Tuning a nanobody against a SpoVT/AbrB family transcription regulator

The target, a SpoVT/AbrB family transcription regulator or possibly one domain of it, had this sequence: MEESNMAEEVLLRFHAKISSGGRITLPETSRKYLKLKNGDFVKIRVKKVKFDESKLTIRRISEAVVYGKVASRGQITIPKHIMQALGLREGDIVEVDLLEFSYAPS

The starting binder was a nanobody of 124 residues: QVQLQESGGGLVQAGGSLRLSCATSTHLSVLLRMAWFRQAPGKEREFVAVLAVVFGKTDYANSVKNRFTISRDNAKNTVYLQMNSLKPEDTAVYYCAAASDNVDYANSGNYLNWGQGTQVTVSS

Here is the predicted structure of the unmutated complex.
Amino acid sequence: MEESNMAEEVLLRFHAKISSGGRITLPETSRKYLKLKNGDFVKIRVKKVKFDESKLTIRRISEAVVYGKVASRGQITIPKHIMQALGLREGDIVEVDLLEFSYAPS
Amino acid sequence: QVQLQESGGGLVQAGGSLRLSCATSTHLSVLLRMAWFRQAPGKEREFVAVLAVVFGKTDYANSVKNRFTISRDNAKNTVYLQMNSLKPEDTAVYYCAAASDNVDYANSGNYLNWGQGTQVTVSS
């Protein structure tokens, strides 16, 4: 039985291709809106997905929470142990939920 | 709250072409699907075309297949509908719509984000 509990609020959901070093990029428009900059901290949920070409849908396979630091150009690194646990590699498209963020002390 | 803005509609003779644009207020990676619908006077809104934005896959209503092409420009956060070989029955208000989750992509009732529409009139 799935009772309706308060799910953790998702501030932003987007899709990203994993680049070299396990990096994903927060969309620039979202970074500007949220005033996120290099050095700030984020809590994200990274989801492995598979695309169904016949229905144009995604199926969410597995997920993990990552605490990261925003790097230049909005990049966040997915730790290697998370990449391995989810079976992710460079070139894969993931679904990302931004759950929380905080500004770094100046 | 994604804002969508269509443009490029107008009056065109049968056999002509138009390109519609749908500018978005957000990076296209935030959207799972972008679709075009149209509505002629006295008719229900009908599916025209869809793009699975990040995955690059498309589908079309049979009535427009091989005449219309949906595409995108990620740098401009814009989706396009290239309409060729236009017929009078293509006359309608064209709407772009966006969805951030899995839905039946041909059902207009499943989209929550819409533009205000742009009129396309095809004269014979």
């Amino acid at each position: 039985m799935e009772e309706s509990n308060m799910a953790e609020e998702v501030l932003l959901r987007f899709h990203a291709k994993i680049s070299s070093g396990g990096r994903i990029t927060l969309p620039e428009t979202s970074r500007k809106y949220l005033k996120l900059k290099n050095g700030d901290f984020v809590k994200i949920r990274v989801k492995k997905v598979k695309f169904d070409e016949s229905k144009l849908t995604i199926r969410r396979i597995s997920e993990a929470v990552v605490y990261g630091k925003v790097a230049s150009r909005g990049q966040i690194t997915i730790p290697k142990h998370i990449m391995q646990a989810l079976g992710l590699r460079e070139g894969d498209i993931v679904e990302v939920d931004l759950l929380e963020f905080s500004y770094a002390p100046s | 709250q994604v804002q969508l803005q269509e443009s490029g509609g107008g009056l065109v003779q049968a056999g002509g072409s138009l390109r519609l644009s749908c500018a978005t207020s957000t990076h296209l990676s935030v959207l799972l699907r972008m679709a075009w619908f149209r509505q002629a006077p006295g008719k229900e809104r009908e599916f025209v075309a869809v793009l699975a934005v990040v995955f690059g896959k498309t589908d079309y209503a049979n009535s427009v297949k091989n005449r219309f092409t949906i595409s995108r420009d990620n740098a401009k956060n814009t989706v396009y509908l290239q309409m060729n070989s236009l017929k009078p029955e293509d006359t309608a208000v064209y709407y772009c719509a966006a969805a951030s989750d899995n839905v039946d992509y041909a059902n207009s009732g499943n989209y929550l984000n819409w533009g205000q529409g742009t009129q396309v009139t095809v004269s014979s």

The site lay mainly on the target's strands, taking in L12 to H15, V49, F51, L56 to I58, R60 and I93. Around them were the loop residues P27, E53 and K55 and the helical T29 and S30. Numbering runs sequentially along each chain and follows no antibody scheme. All structures and outcomes here were computed, with predicted complexes judged at their interface, and nothing was measured.

At the start, the nanobody's CDR1 reached from target P27 and T29 past H15 to the stretch from K55 to I58. CDR2 covered the hydrophobic patch around target F51 and I93, and CDR3 lay along target K55 to R60. Each mutant was made from, and compared with, the best design up to that point, called the baseline.

The first mutant combined T58A in CDR2 with Y105A in CDR3. Binder T58 had no stable contact with the target, while Y105 lay against target K55 and L56. The mutant ranked better and became the baseline. A58 just grazed target L56, A105 made no lasting contact, and binder D101 gained a salt bridge to target R13 alongside the one to R60. That new pairing may have outweighed the lost packing, but the gain could not be assigned to either substitution.

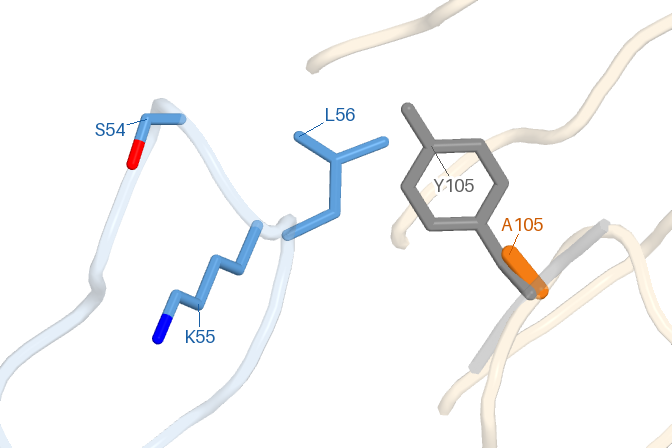
Y105A beside target S54, K55 and L56, with the old side chain in gray, the new one in orange and target residues in blue. Dashes in these pictures mark polar contacts in a single prediction; the text counts only contacts that most of the models share.

Next came R33Y in CDR1 with V50T in CDR2. Binder R33 hydrogen-bonded to the backbone of target L56 and packed against L56 and T57, whereas V50 only brushed L56. Predicted affinity increased, and both substitutions were kept. Y33 retained the hydrogen bond and the packing on L56, though not on T57, and T50 stayed as marginal as the valine. A neutral ring plausibly suited the leucine better than a buried charge did, although neither change was tested alone.

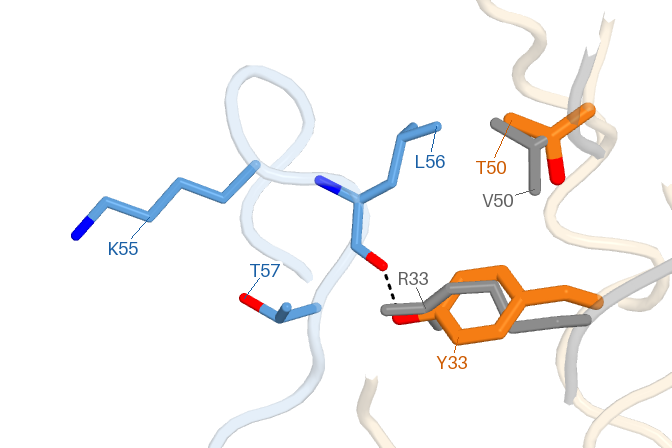
R33Y and V50T with target K55, L56 and T57.

A105Y then put the tyrosine back in CDR3, where the alanine had no persistent contact. This mutant was predicted to bind more tightly and became the baseline. The ring packed against target L56, probably covering hydrophobic surface that a methyl group could not reach. Tyrosine was therefore useful in this background, which suggested that its earlier removal had simply ridden along with a helpful T58A.

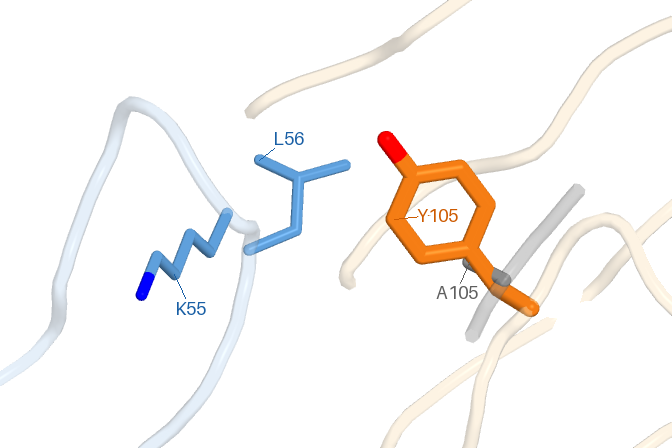
A105Y beside target K55 and L56.

T26Y in CDR1 was paired with D101W in CDR3. Binder T26 only skimmed target T29, and D101 formed salt bridges with target R13 and R60. The mutant ranked far worse and was dropped. Y26 still skimmed T29, while W101 lay against R13 with both salt bridges gone. An indole can stack on an arginine but cannot balance its charge, so the lost carboxylate was the likelier cause.

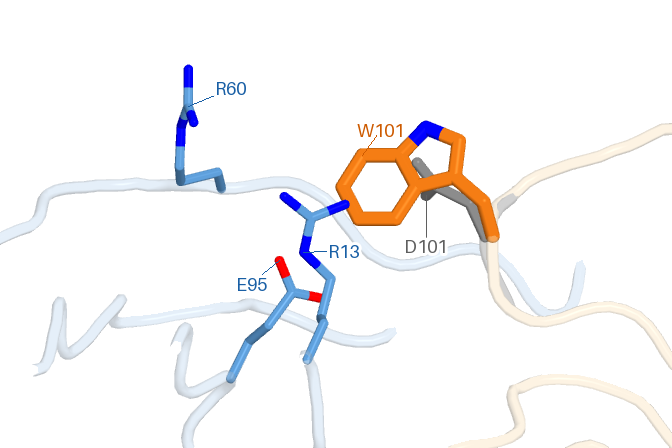
D101W with target R13, R60 and E95.

The following mutant carried F55Y in CDR2 and Y105S. Binder F55 nestled among target F51, I58 and I93, and Y105 rested on target L56. Predicted affinity decreased, so the baseline stood. Y55 kept the same neighbors and binder N102 picked up packing on target I58, but S105 hardly reached L56. The lost cover on the leucine could account for the result, and a hydroxyl in the hydrophobic patch may have added to it.

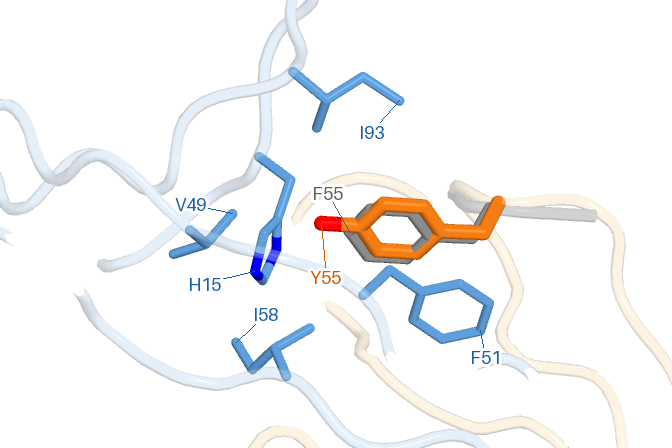
F55Y among target H15, V49, F51, I58 and I93.

T26N changed only the CDR1 threonine that skimmed target T29. It ranked about the same and was not adopted. N26 did form a hydrogen bond to T29, but at the rim of an interface such a bond probably just replaces one made with water.

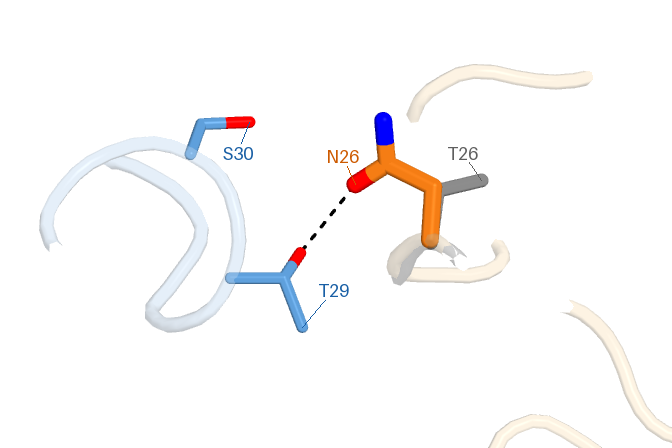
T26N near target T29 and S30.

Y105L swapped the binder's ring on target L56 for a branched aliphatic side chain. The mutant was predicted to bind more weakly and was set aside. L105 still packed on L56, so the partner had not changed. Hydrophobicity alone seemed insufficient, perhaps because leucine offers a smaller surface than the flat face of a tyrosine.

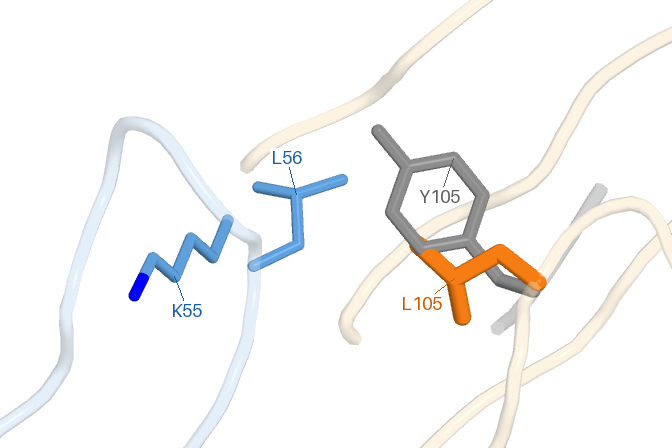
Y105L beside target K55 and L56.

D101Q and N102W altered adjacent CDR3 residues. Besides the salt bridges from binder D101 to target R13 and R60, this stretch had N102 packing on target T57 and hydrogen-bonding to the backbone of I58. Predicted affinity fell sharply, and neither substitution was kept. Q101 had no stable partner. W102 spread over target F51, L56, T57 and I58 and hydrogen-bonded to E95, but the bond to the I58 backbone was lost, and binder L32 shifted from target I58 to H15. The broader packing apparently could not make up for the lost polar pairings and the disturbance next door.

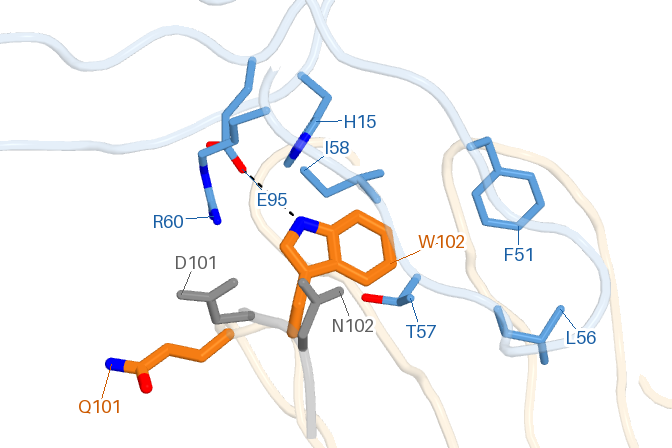
N102W and D101Q with target H15, F51, L56, T57, I58, R60 and E95.

D59L in CDR2 was then combined with Y105L. Binder D59 lay at the fringe of target L56, the residue on which Y105 packed. This mutant ranked worse and was discarded. L59 remained at the fringe, L105 packed on L56, and binder T26 gained a hydrogen bond to target T29. The outcome resembled that of Y105L alone, with no sign that the extra leucine compensated.

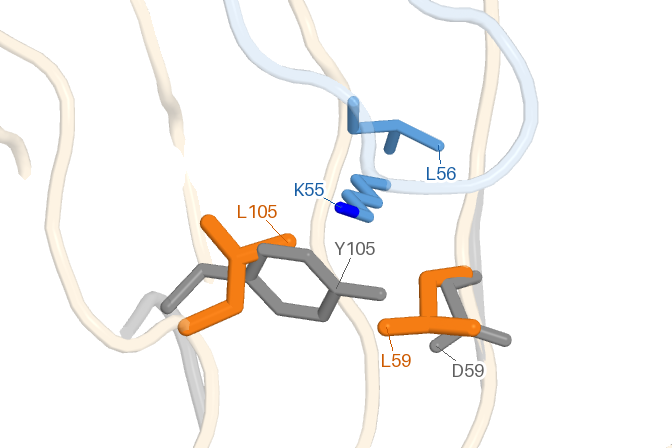
Y105L and D59L near target K55 and L56.

Y33F and Y105H changed both binder tyrosines that packed on target L56, of which Y33 also hydrogen-bonded to its backbone. Binding was predicted to be weaker, and the tyrosines stayed. Both new rings still packed on L56, and binder T26 again bonded to target T29, but F33 had no hydroxyl to offer the backbone. Either that loss or the smaller, more polar ring at 105 could have been responsible.

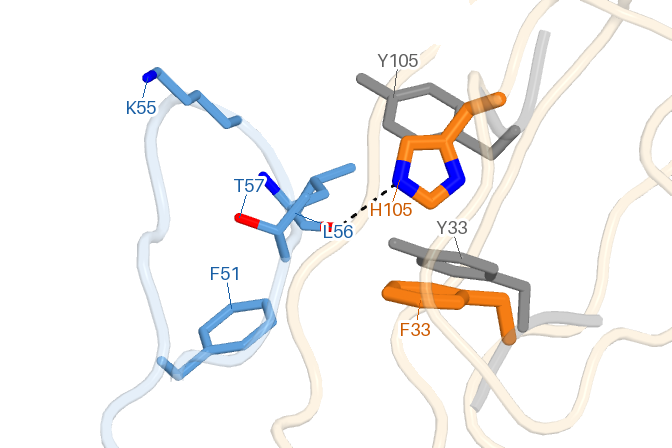
Y33F and Y105H with target F51, K55, L56 and T57.

K57W replaced a CDR2 lysine that lay along target F51 and E53 and formed a salt bridge with E53. The mutant ranked far worse and was rejected. It could not be placed reliably on the target, so there were no new contacts to interpret. Lysine presumably suited this spot because its flexible chain could lie on the phenyl ring while its amine reached the glutamate, which a bulky, neutral indole could not imitate.

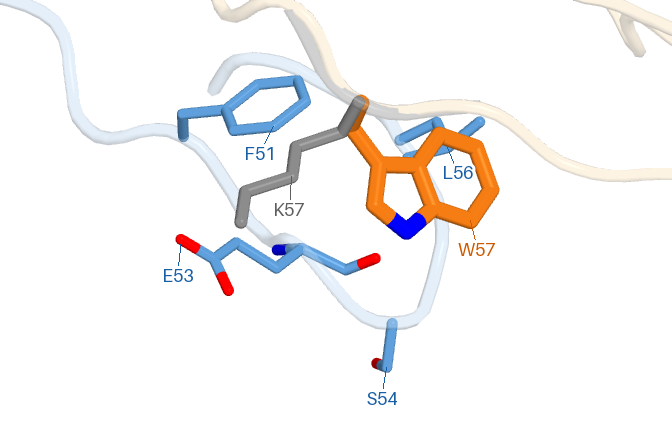
K57W laid onto the baseline's pose, with target F51, E53, S54 and L56.

T50N revisited the CDR2 residue that only brushed target L56. Predicted affinity was essentially unchanged, and the threonine was retained. N50 was equally peripheral, consistent with a position that contributed little directly.

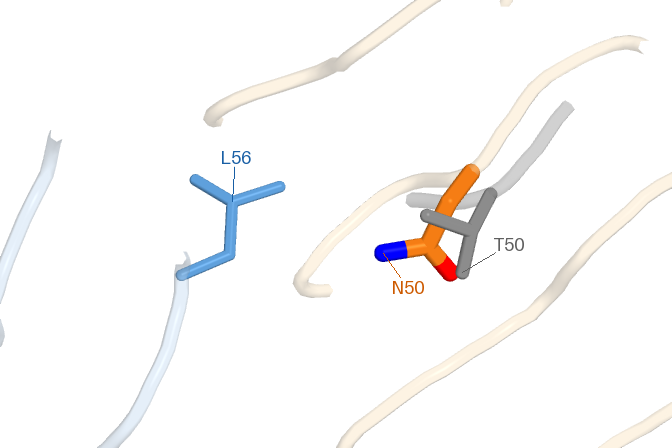
T50N near target L56.

F55R exchanged the binder phenylalanine that sat among target F51, I58 and I93 for an arginine. The mutant was predicted to bind much more weakly and went no further. The modelling gave no trustworthy arrangement of the complex. The likely trouble was the cost of stripping water from a guanidinium group to set it against nonpolar side chains, together with the loss of the phenyl ring's packing.

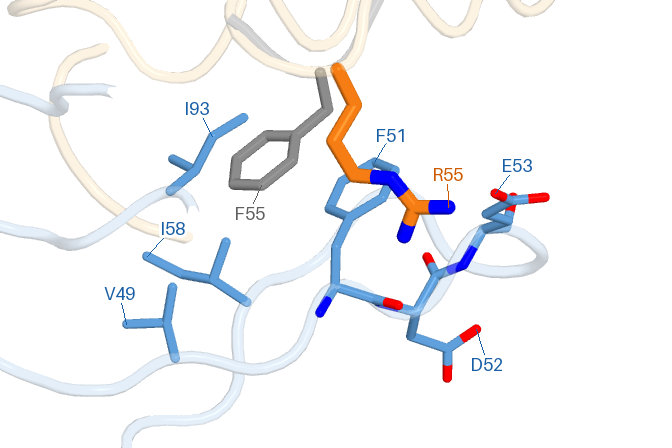
F55R laid onto the baseline's pose, with target V49, F51, D52, E53, I58 and I93.

Y105G removed the binder side chain resting on target L56 altogether. Predicted affinity dropped steeply, leaving the baseline in place. G105 made no lasting contact, and binder D101 lost its salt bridge to target R13. Since that bridge had been present with alanine at 105, glycine may have loosened CDR3 as well as uncovering the leucine.

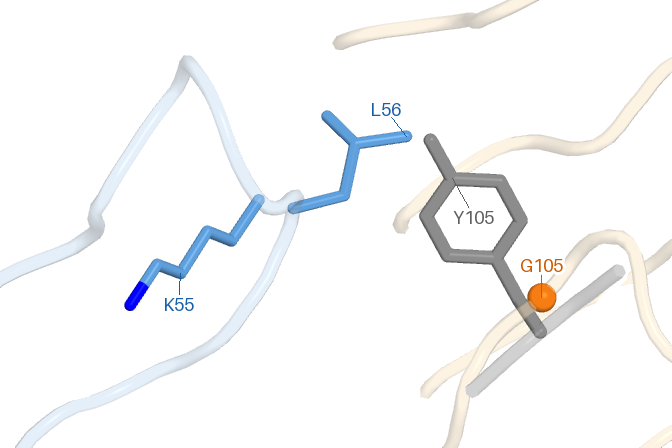
Y105G beside target K55 and L56.

Y105W put a larger ring in place of the same tyrosine on target L56. It ranked about level with the baseline and was not taken forward. W105 packed on L56 and added a hydrogen bond to the backbone of target K55. A large aromatic face seemed to be what mattered, with the extra bond bringing no net benefit.

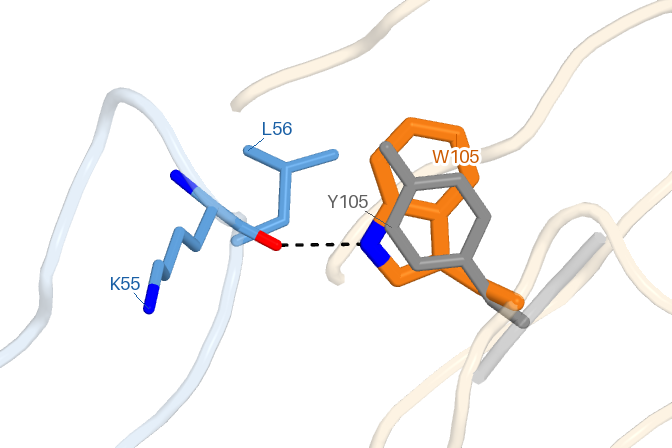
Y105W beside target K55 and L56.

D101S changed just the binder aspartate bridging target R13 and R60. The mutant was predicted to bind more weakly, and the aspartate stayed. S101 held no stable contact. As a single substitution, this was the cleanest evidence that the carboxylate mattered. The penalty was milder than in the double mutants with tryptophan or glutamine here, whose larger side chains or accompanying substitutions may have cost something more.

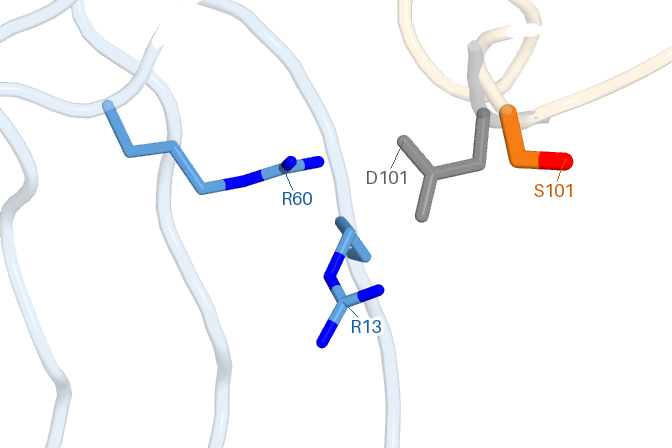
D101S with target R13 and R60.

H27F and Y33K were made together in CDR1. Binder H27 packed on target P27 and made a backbone hydrogen bond to T29, while Y33 packed on target L56 and bonded to its backbone. The mutant ranked far worse and was not kept. F27 packed on P27 and T29 without the hydrogen bond, and K33 preserved both kinds of contact with L56. Elsewhere, binder L32 gained packing on target H15, Y105 reached target K55, and binder K57 no longer packed on target E53. The missing bond may have hurt, as may a positive charge at 33, in keeping with the earlier gain when arginine left, but the effects could not be separated.

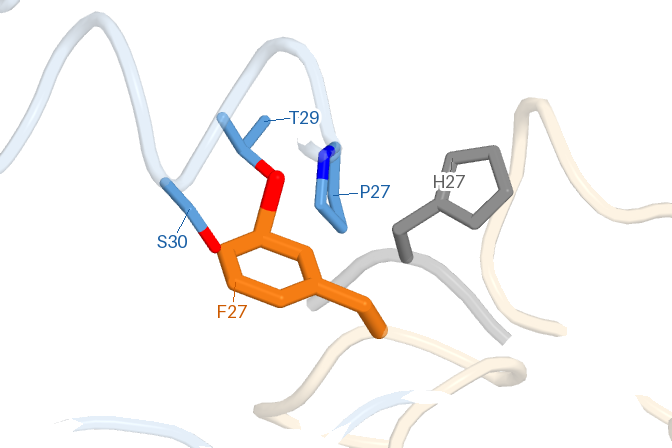
H27F with target P27, T29 and S30.

The best design overall was the baseline reached when Y105 was restored. It differed from the start by R33Y, V50T and T58A, ranked far better, and had a confidently predicted interface. Its sequence was: QVQLQESGGGLVQAGGSLRLSCATSTHLSVLLYMAWFRQAPGKEREFVATLAVVFGKADYANSVKNRFTISRDNAKNTVYLQMNSLKPEDTAVYYCAAASDNVDYANSGNYLNWGQGTQVTVSS

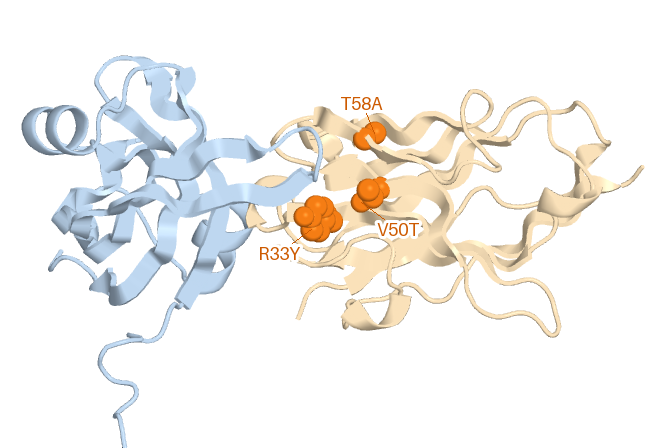
The whole final complex, with the target in pale blue, the binder in pale orange and the side chains that differ from the start as orange spheres.

Taken together, the predictions favored a binder that covered the target's hydrophobic strand surface with aromatic rings and matched the charges around it. They favored phenylalanine at binder 55 against target F51, I58 and I93, and tyrosine or tryptophan at binder 105 on target L56. Tyrosine at binder 33 served both the side chain and the backbone of that leucine, though its evidence came only from double mutants. The preferred charges were aspartate at binder 101 for target R13 and R60, and lysine at binder 57 for target E53.

The favored design also kept hydrogen bonds from binder H27 to target T29, from binder S29 to target H15 and from binder N102 to target I58, all involving backbone atoms and none tested in isolation. Binder positions 26 and 50 tolerated asparagine without gain. The predictions argued against a charge in the hydrophobic patch, a small or aliphatic residue at binder 105, and trading a salt bridge for bulk, even where the larger side chain found new surface to touch.